# Minibinder design against a Campylobacter 3-hydroxyacyl-CoA dehydrogenase NAD binding domain-containing protein

Target sequence: MKEINIIGFGLMGRQISALFYLLGYEIGVYSKSKPNIYEFEKQIKLLQRKIDFSNFNSGKINIYQHIEDLKNSLTIESLNEDLNLKKEIIQILRDNNNIVFSNSSSLGMDDLSCDFIHFFNPIYTKLIELCGSNLERFTPLKDLKKLGFHIIRSKGNRGALANLLLFNEISSFFKIIEKYNYNFKECQTVYDLLYEKRNLLNIIDTIGIELCDKICKNLKEEDENFYHPKIFKKALEKGILGRKNKTKISDIL

Starting binder: MDLSELLNDIFGDEELTKAAKKAEKKHPDDLMEIADQVTFLRFFGGNKEKVIDDLIKDVKGVAEDHPDDAKELLEAAEKVRAKL

Here is the predicted structure of the unmutated complex.
């Protein structure tokens, strides 16, 4: 049976675990807190509705209590976006001869000195960004291609390609409003007409304002010309987090 | 956005909007998860046909556990699909 380990069982860790479980892998899971098996089972059902797994048998899941029990294995790191935590855990995994890829959404190769495999959220969008020196060691690529995943080579910059494009769009929207003092509702109307009501603010609320702010901060640290929207700090100061606490960024605009 | 607001914005169909509002009162967390999925799909290039097809799949998922509560929404979504 093909094996893969996932370190971290948050939102993306559960999606990655469900994907490889449905691909027939024996998956090993480690996380600091107790893994939420109910949420994992929900992700399995969701992915089965969105992706055709008819050519694959389900795998199995093993839960590890101690990170040192993970040895000589292909491992995806999907912990919180905390640089020091990621560095520490990646080093422990490497000391145990694991082949480690990071699923960081906002850090780069200069930050972690690690090969990257970034699964875009939600995972059924089928976008994967790969970067690093040892990409041939990520052996599941054949199975992912069979499911129709798009495999993009990224360059090691923070945000890779997908988040760089997305957050430059978000940044530009607010930069224009602030620079020229446009009325927000009118800008929203124009945006909706140009883009068939994609609803930029709703995607921001769905991603979560805390994460949007952190991604923008990380992008600006790498590129001083990147505009970090002021609205995110204002929203956070007023307790507006988006979907997480059922608030909307539009409430302060 | 909750699901009823989002569907009204995308489709403007009164029956679909009302059915979503009824369902989200009974199953607010499940319907908000569907709203997240519609939001992602719409933003990342899903046209109305892809959105309604995806919605039907997700509502069928709710119907597995709550068939009576999902029935009206599923029927309304199928009607919207047929108009596209």
């Amino acid at each position: 049976m093909k094996e893969i380990n996932i370190i971290g069982f948050g939102l993306m860790g559960r999606q990655i675990s469900a994907l490889f479980y449905l691909l027939g892998y024996e998956i090993g899971v480690y996380s600091k807190s107790k893994p939420n098996i109910y949420e994992f089972e929900k992700q399995i059902k969701l992915l089965q509705r969105k992706i055709d797994f008819s050519n694959f048998n389900s795998g199995k899941i093993n839960i590890y209590q101690h990170i040192e029990d993970l040895k000589n294995s292909l491992t995806i790191e999907s912990l919180n976006e905390d640089l020091n935590l990621k560095k520490e855990i990646i080093q422990i995994l490497r000391d145990n001869n694991n082949i480690v890829f990071s699923n960081s959404s906002s850090l780069g190769m200069d930050d972690l000195s690690c090969d990257f495999i970034h699964f875009f959220n939600p995972i059924y969008t089928k976008l994967i960004e790969l970067c690093g020196s040892n990409l041939e060691r990520f052996t599941p690529l054949k199975d992912l291609k069979k499911l129709g995943f798009h495999i993009i080579r990224s360059k090691g910059n923070r945000g890779a390609l997908a988040n760089l494009l997305l957050f430059n769009e978000i940044s530009s929207f607010f930069k224009i409003i602030e620079k020229y003092n446009y009325n927000f509702k009118e800008c929203q109307t124009v945006y909706d007409l140009l883009y068939e009501k994609r609803n930029l603010l709703n995607i921001i609320d769905t991603i979560g304002i805390e994460l949007c702010d952190k991604i923008c901060k990380n992008l600006k640290e790498e590129d001083e010309n990147f505009y970090h929207p002021k609205i995110f700090k204002k929203a956070l100061e007023k307790g507006i987090l988006g979907r997480k606490n059922k608030t909307k960024i539009s409430d302060i605009l | 956005m909750d699901l009823s607001e989002l569907l009204n914005d995308i489709f403007g169909d009164e029956e679909l909007t009302k059915a979503a509002k009824k369902a989200e009162k009974k199953h607010p967390d499940d319907l908000m998860e569907i709203a997240d999925q519609v939001t992602f799909l719409r933003f990342f290039g899903g046209n109305k046909e892809k959105v309604i097809d995806d919605l039907i799949k997700d509502v069928k998922g709710v119907a597995e556990d709550h068939p009576d509560d999902a029935k009206e929404l599923l029927e309304a979504a199928e009607k919207v699909r047929a108009k596209l």

All structures and binding outcomes here are computed predictions, and none has been measured.

## Glutamine in place of His27, asparagine in place of Gln37

The binder's His27, in a loop, has no steady contact with the target, while Gln37, in helix 3, hydrogen-bonds to target Lys50. With these changes installed, the binder is predicted to be about equivalent, and the starting design stays. Gln27 also finds no regular partner, and the shorter Asn37 bonds to target Tyr124, apparently an even trade.

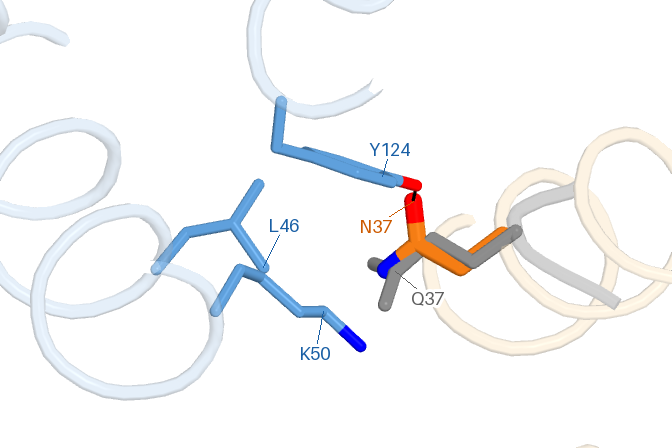
Asparagine in place of Gln37, with the old side chain gray, the new one orange and target Leu46, Lys50 and Tyr124 blue. Throughout, dashed lines are the polar contacts of just the one model drawn; the text goes by what most predictions agree on, which may be fewer bonds.

## Arginine in place of Glu33, alanine in place of Gln37

Besides Gln37 and its bond to target Lys50, this variant alters Glu33, which forms a salt bridge with target Lys42 but lies near the like-charged target Glu39. The changes make the binder bind no differently in the prediction, and neither is kept. Arg33 pairs with Glu39 and lies near Lys42, so either charge probably meets both attraction and repulsion. Ala37 only grazes the target, suggesting that its hydrogen bond is dispensable.

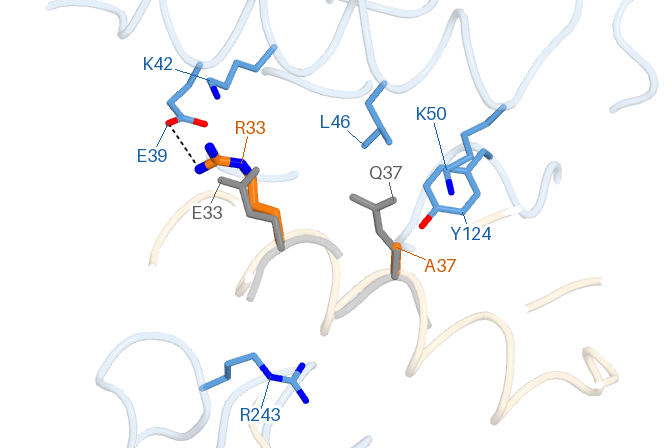
Arginine in place of Glu33 and alanine in place of Gln37, with target Glu39, Lys42, Lys50 and Tyr124.

## Methionine in place of Phe43

The binder's Phe43, in helix 3, rests against target Leu166, Arg198, Leu200 and Ile203, and its backbone bonds to Arg198. The resulting binder is expected to be about as tight as the starting design, which stays. Met43 keeps the backbone bond and touches target Phe120, Leu166 and Ile203. This largely hydrophobic patch seems to accept a flexible nonpolar chain as readily as a ring.

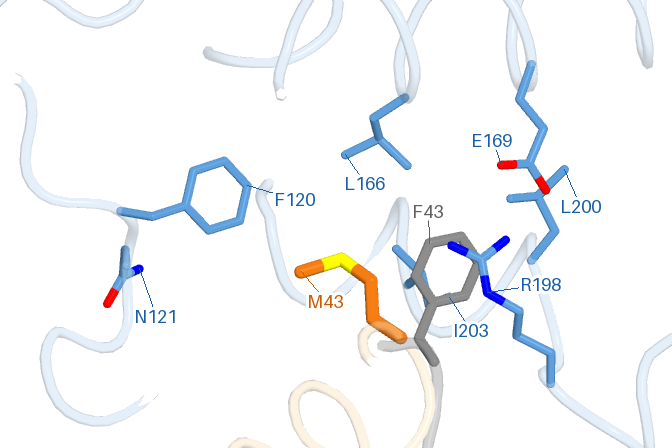
Methionine in place of Phe43, with target Phe120, Leu166, Arg198, Leu200 and Ile203.

## Leucine in place of Thr39, methionine in place of Phe40

In helix 3, Thr39 hydrogen-bonds to target Asn202, Phe40 lies against target Pro122, and both touch target Ile203 and Thr206. With these changes installed, the binder is predicted to be inferior, so they are dropped. Leu39 has no hydroxyl for Asn202, Met40 retains only Pro122, and neither reaches Thr206. The lost bond or the poorer packing could be responsible.

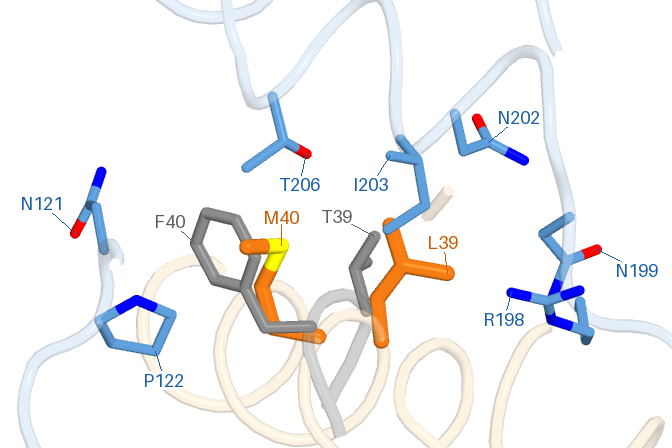
Leucine in place of Thr39 and methionine in place of Phe40, with target Pro122, Asn202, Ile203 and Thr206.

## Tyrosine in place of Asp9, aspartate in place of Met32

The binder's Asp9, in helix 1, only brushes target Lys197 and Asn199, while Met32, in helix 3, leans on target Arg243. The changes make the binder bind better in the prediction, and this becomes the best design so far.

Tyr9 lies against target Asp192, Lys197 and Asn199, hydrogen-bonding to Asp192 and, through a backbone bond, to Lys197. Asp32 gains a salt bridge and a backbone bond with Arg243. Both suit their polar surroundings, and this variant cannot divide the credit.

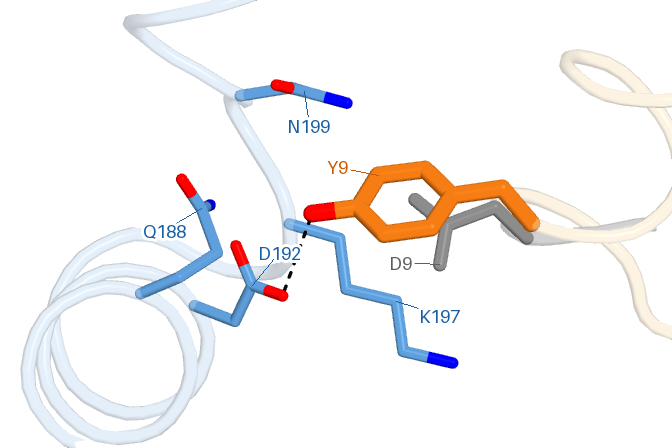
Tyrosine in place of Asp9, with target Asp192, Lys197 and Asn199.

## Leucine in place of Tyr9

The binder's Tyr9 spans target Asp192, Lys197 and Asn199. With leucine there, the binder is expected to be far looser than the best design so far, so tyrosine stays. Leu9 touches only Lys197, and the binder's Arg42 loses its salt bridge to target Glu196. Leucine probably lacks the reach and the polar tip that this site needs.

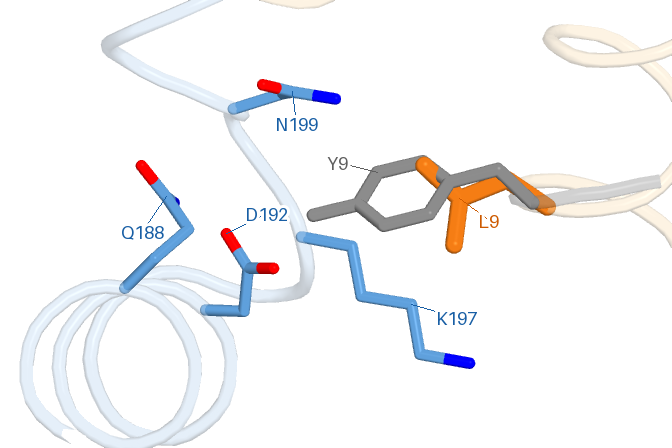
Leucine in place of Tyr9, with target Asp192, Lys197 and Asn199.

## Tyrosine in place of Met1, tryptophan in place of Phe44

Met1, at the binder's N-terminus, rests on target Asn202 and makes backbone bonds with it and target Arg243. Phe44, in helix 3, touches target Phe120. With these changes installed, the binder is predicted to be far inferior, and both are dropped.

Tyr1 leaves Asn202 for target Asn199 and Lys248, and Trp44 adds target Thr125 and Leu127. However, the binder's Phe43 loses its bond to target Arg198, and Arg42 its salt bridge to target Glu196. Either larger side chain may be unsettling helix 3.

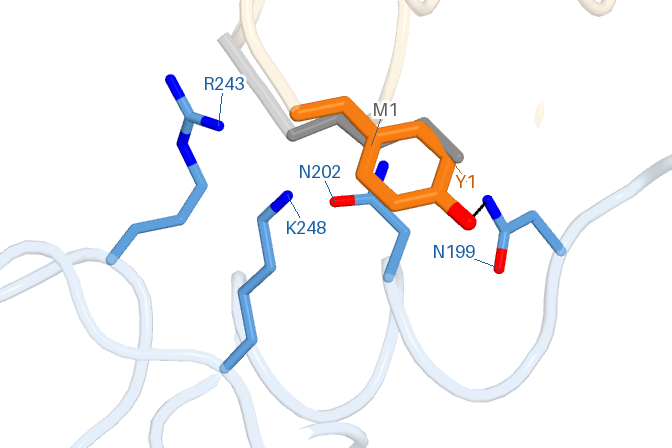
Tyrosine in place of Met1, with target Asn199, Asn202, Arg243 and Lys248.

## Glutamine in place of Met1, leucine in place of Glu33

The binder's Met1 contacts target Asn202 and Arg243, and Glu33 pairs with target Lys42. The changes make the binder bind worse in the prediction, and they are not kept. Gln1 preserves methionine's contacts and adds a bond to target Asn199, but Leu33 hardly meets Lys42, and the binder's Tyr9 packs less against target Asp192. An uncharged residue may suit position 33 poorly, though its effect is not isolated.

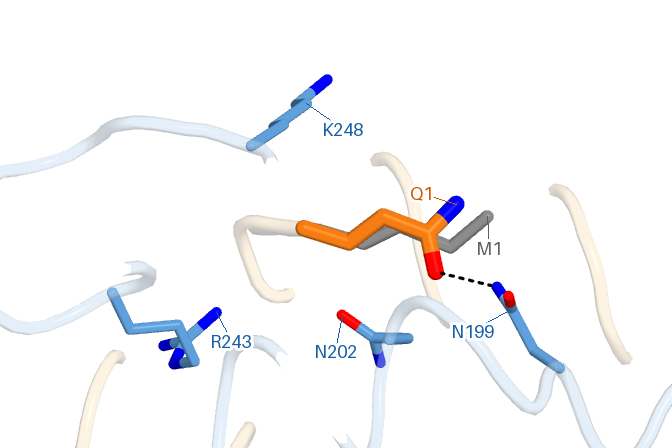
Glutamine in place of Met1, with target Asn199, Asn202 and Arg243.

## Arginine in place of Tyr9

The binder's Tyr9 bonds to target Asp192 while lying along target Lys197 and Asn199. With arginine there, the binder is expected to be far looser than the best design so far, so tyrosine stays. Arg9 forms a salt bridge with Asp192 but gives up the other contacts, and the binder's Arg42 again loses its salt bridge to target Glu196. A charge pair apparently cannot replace the ring's broad fit.

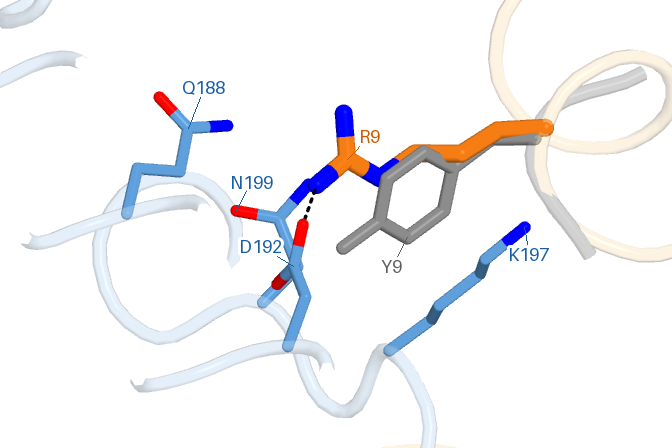
Arginine in place of Tyr9, with target Asp192, Lys197 and Asn199.

## Tyrosine in place of Arg42, glutamate in place of Phe43

The binder's Arg42 engages both the side chain and the backbone of target Glu196, and Phe43 occupies the patch around target Leu166 and Ile203. With these changes installed, the binder is predicted to be far inferior, and they are dropped. No reliable pose emerges, so new contacts cannot be read. Removing a positive charge beside Glu196 or placing a negative one among hydrophobic residues could each be costly.

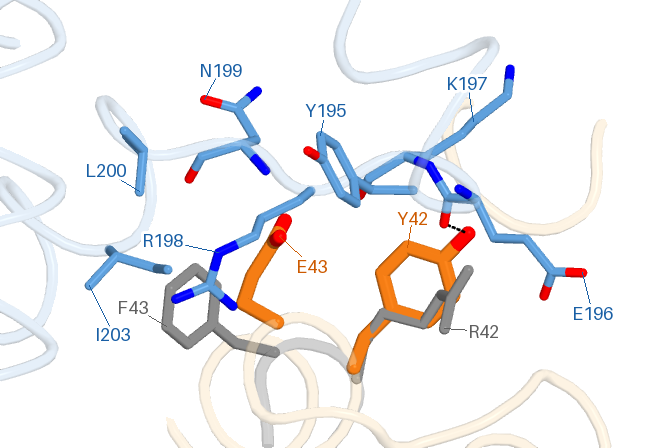
Tyrosine in place of Arg42 and glutamate in place of Phe43, with target Glu196, Arg198, Leu200 and Ile203.

## Leucine in place of Thr39, tyrosine in place of Asp58

The binder's Thr39 bonds to target Asn202, and Asp58, in helix 4, forms salt bridges with target Arg49 and Lys50. The changes make the binder bind far worse in the prediction, so neither is kept. The placement of the binder is too uncertain to explain the result. Both variants carrying Leu39 lose ground, which casts suspicion on it, but each includes another change.

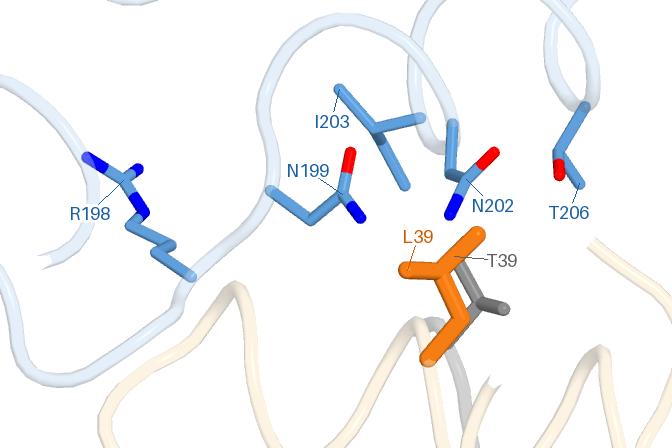
Leucine in place of Thr39, with target Asn202, Ile203 and Thr206.

## Glutamine in place of Tyr9, arginine in place of Glu33

The binder's Tyr9 contacts target Asp192, Lys197 and Asn199, and Glu33 sits between target Glu39 and Lys42. The resulting binder is expected to be looser than the best design so far, which stays. Gln9 bonds only to Asn199, Arg33 pairs with Glu39, and the binder's Arg42 loses its salt bridge to target Glu196. Since Arg33 appeared earlier without evident harm, losing tyrosine is the likelier cause.

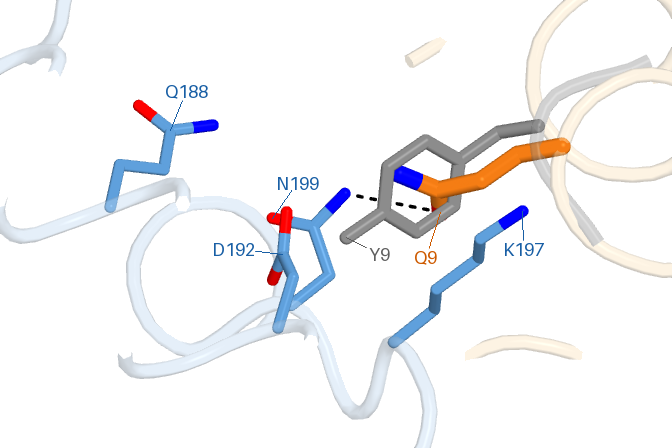
Glutamine in place of Tyr9, with target Asp192, Lys197 and Asn199.

## Leucine in place of Phe40, glutamate in place of Asp54

The binder's Phe40 sits against target Pro122, Ile203 and Thr206, and Asp54, in helix 4, pairs with target Lys50. With these changes installed, the binder is predicted to be inferior, and they are dropped. Both new residues keep the same partners, so the contacts do not explain the decline.

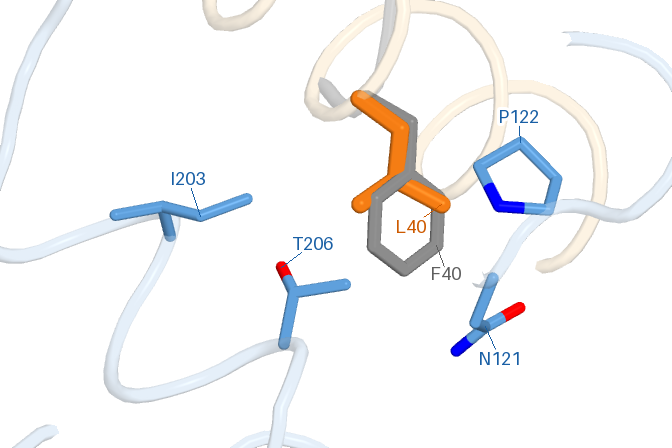
Leucine in place of Phe40, with target Pro122, Ile203 and Thr206.

## Threonine in place of Asp36, methionine in place of Phe43

In helix 3, Asp36 touches target Thr206 and forms a salt bridge with target Arg243, while Phe43 occupies the hydrophobic patch. The changes make the binder bind better in the prediction, and this becomes the best design so far.

Thr36 keeps Thr206 and gives up the salt bridge, perhaps cheaply, since the binder's Asp32 also pairs with Arg243. Met43 touches target Leu166, Ile203 and Ile207. Methionine alone made little difference in the starting design, so the gain may come from threonine or from the combination.

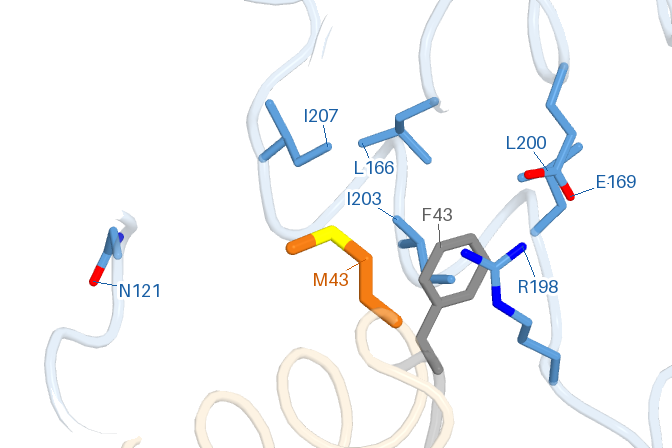
Methionine in place of Phe43, with target Leu166, Arg198, Ile203 and Ile207.

## Lysine in place of Arg42

The binder's Arg42 now bonds to the backbones of target Glu196 and Lys197 and makes a backbone bond with target Arg198. With lysine there, the binder is expected to be tighter than the best design so far, and the change is carried forward. Lys42 of the binder keeps only the bond to the Glu196 backbone, so the contacts do not account for the gain. Its smaller charged tip may fit this loop more easily.

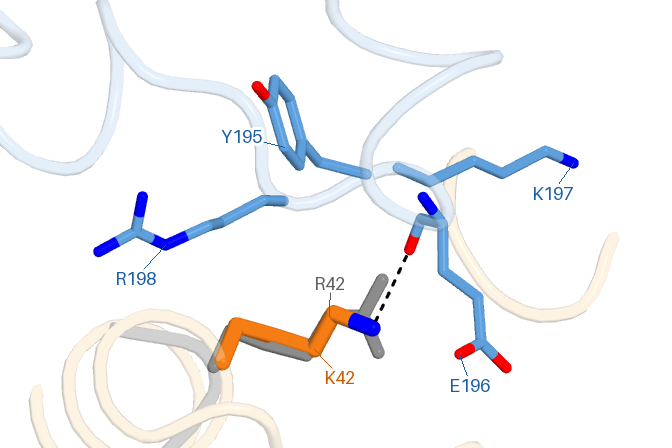
Lysine in place of Arg42, with target Glu196, Lys197 and Arg198.

## Alanine in place of Thr17

The binder's Thr17, in helix 2, has no lasting contact with the target. With alanine installed, the binder is predicted to be about equivalent, and threonine stays. Ala17 is likewise away from the interface, which probably explains the result.

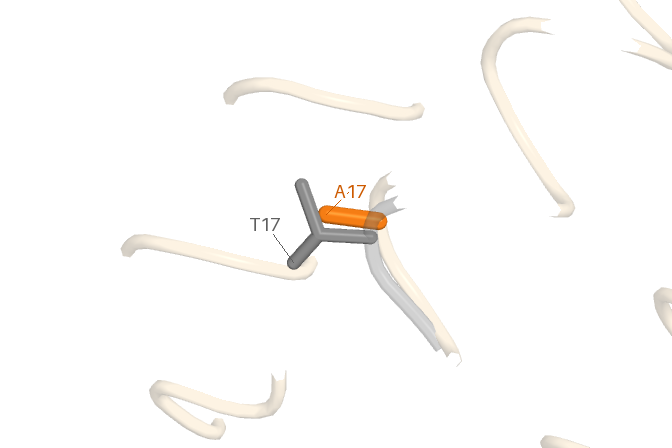
Alanine in place of Thr17, with no target residue near enough to draw.

## The final design and what the predictions favor

The best design overall carries Tyr9, Asp32, Thr36, Lys42 and Met43. It has a confidently modelled interface and is predicted to bind far better than the starting design.

Final binder: MDLSELLNYIFGDEELTKAAKKAEKKHPDDLDEIATQVTFLKMFGGNKEKVIDDLIKDVKGVAEDHPDDAKELLEAAEKVRAKL

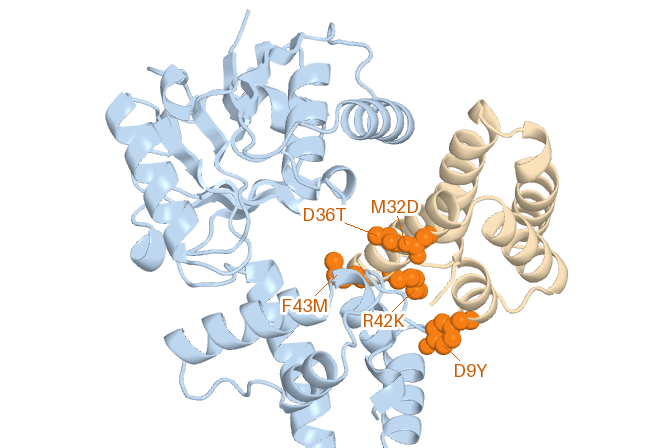
The final complex, with the target pale blue, the binder pale orange and the side chains that differ from the start as orange spheres.

The predictions most clearly favor tyrosine at binder position 9, with its ring along target Lys197 and Asn199 and a hydrogen bond to target Asp192. Helix 3 carries much of the rest. The favored arrangement has threonines at 36 and 39 against target Thr206, the latter bonding to target Asn202, and phenylalanines at 40 and 44 against target Pro122 and Phe120. Position 42 suits lysine at the target's Glu196 backbone, and 43 a nonpolar side chain against target Leu166 and Ile203.

Around this core, Met1 rests on target Asn202, and acidic binder residues meet the target's positive charges: Glu5 with Lys248, Asp32 with Arg243, Glu33 with Lys42, and Asp54 and Asp58 with Lys50. Binder positions 17, 27 and 37 appear tolerant.

The predictions argue against replacing Tyr9, even with a residue that offers a salt bridge. On the weaker evidence of paired changes, they also disfavor leucine at 39, giving up the ring at 40, larger aromatics at 1 and 44, and tyrosine at 42 with a negative charge at 43.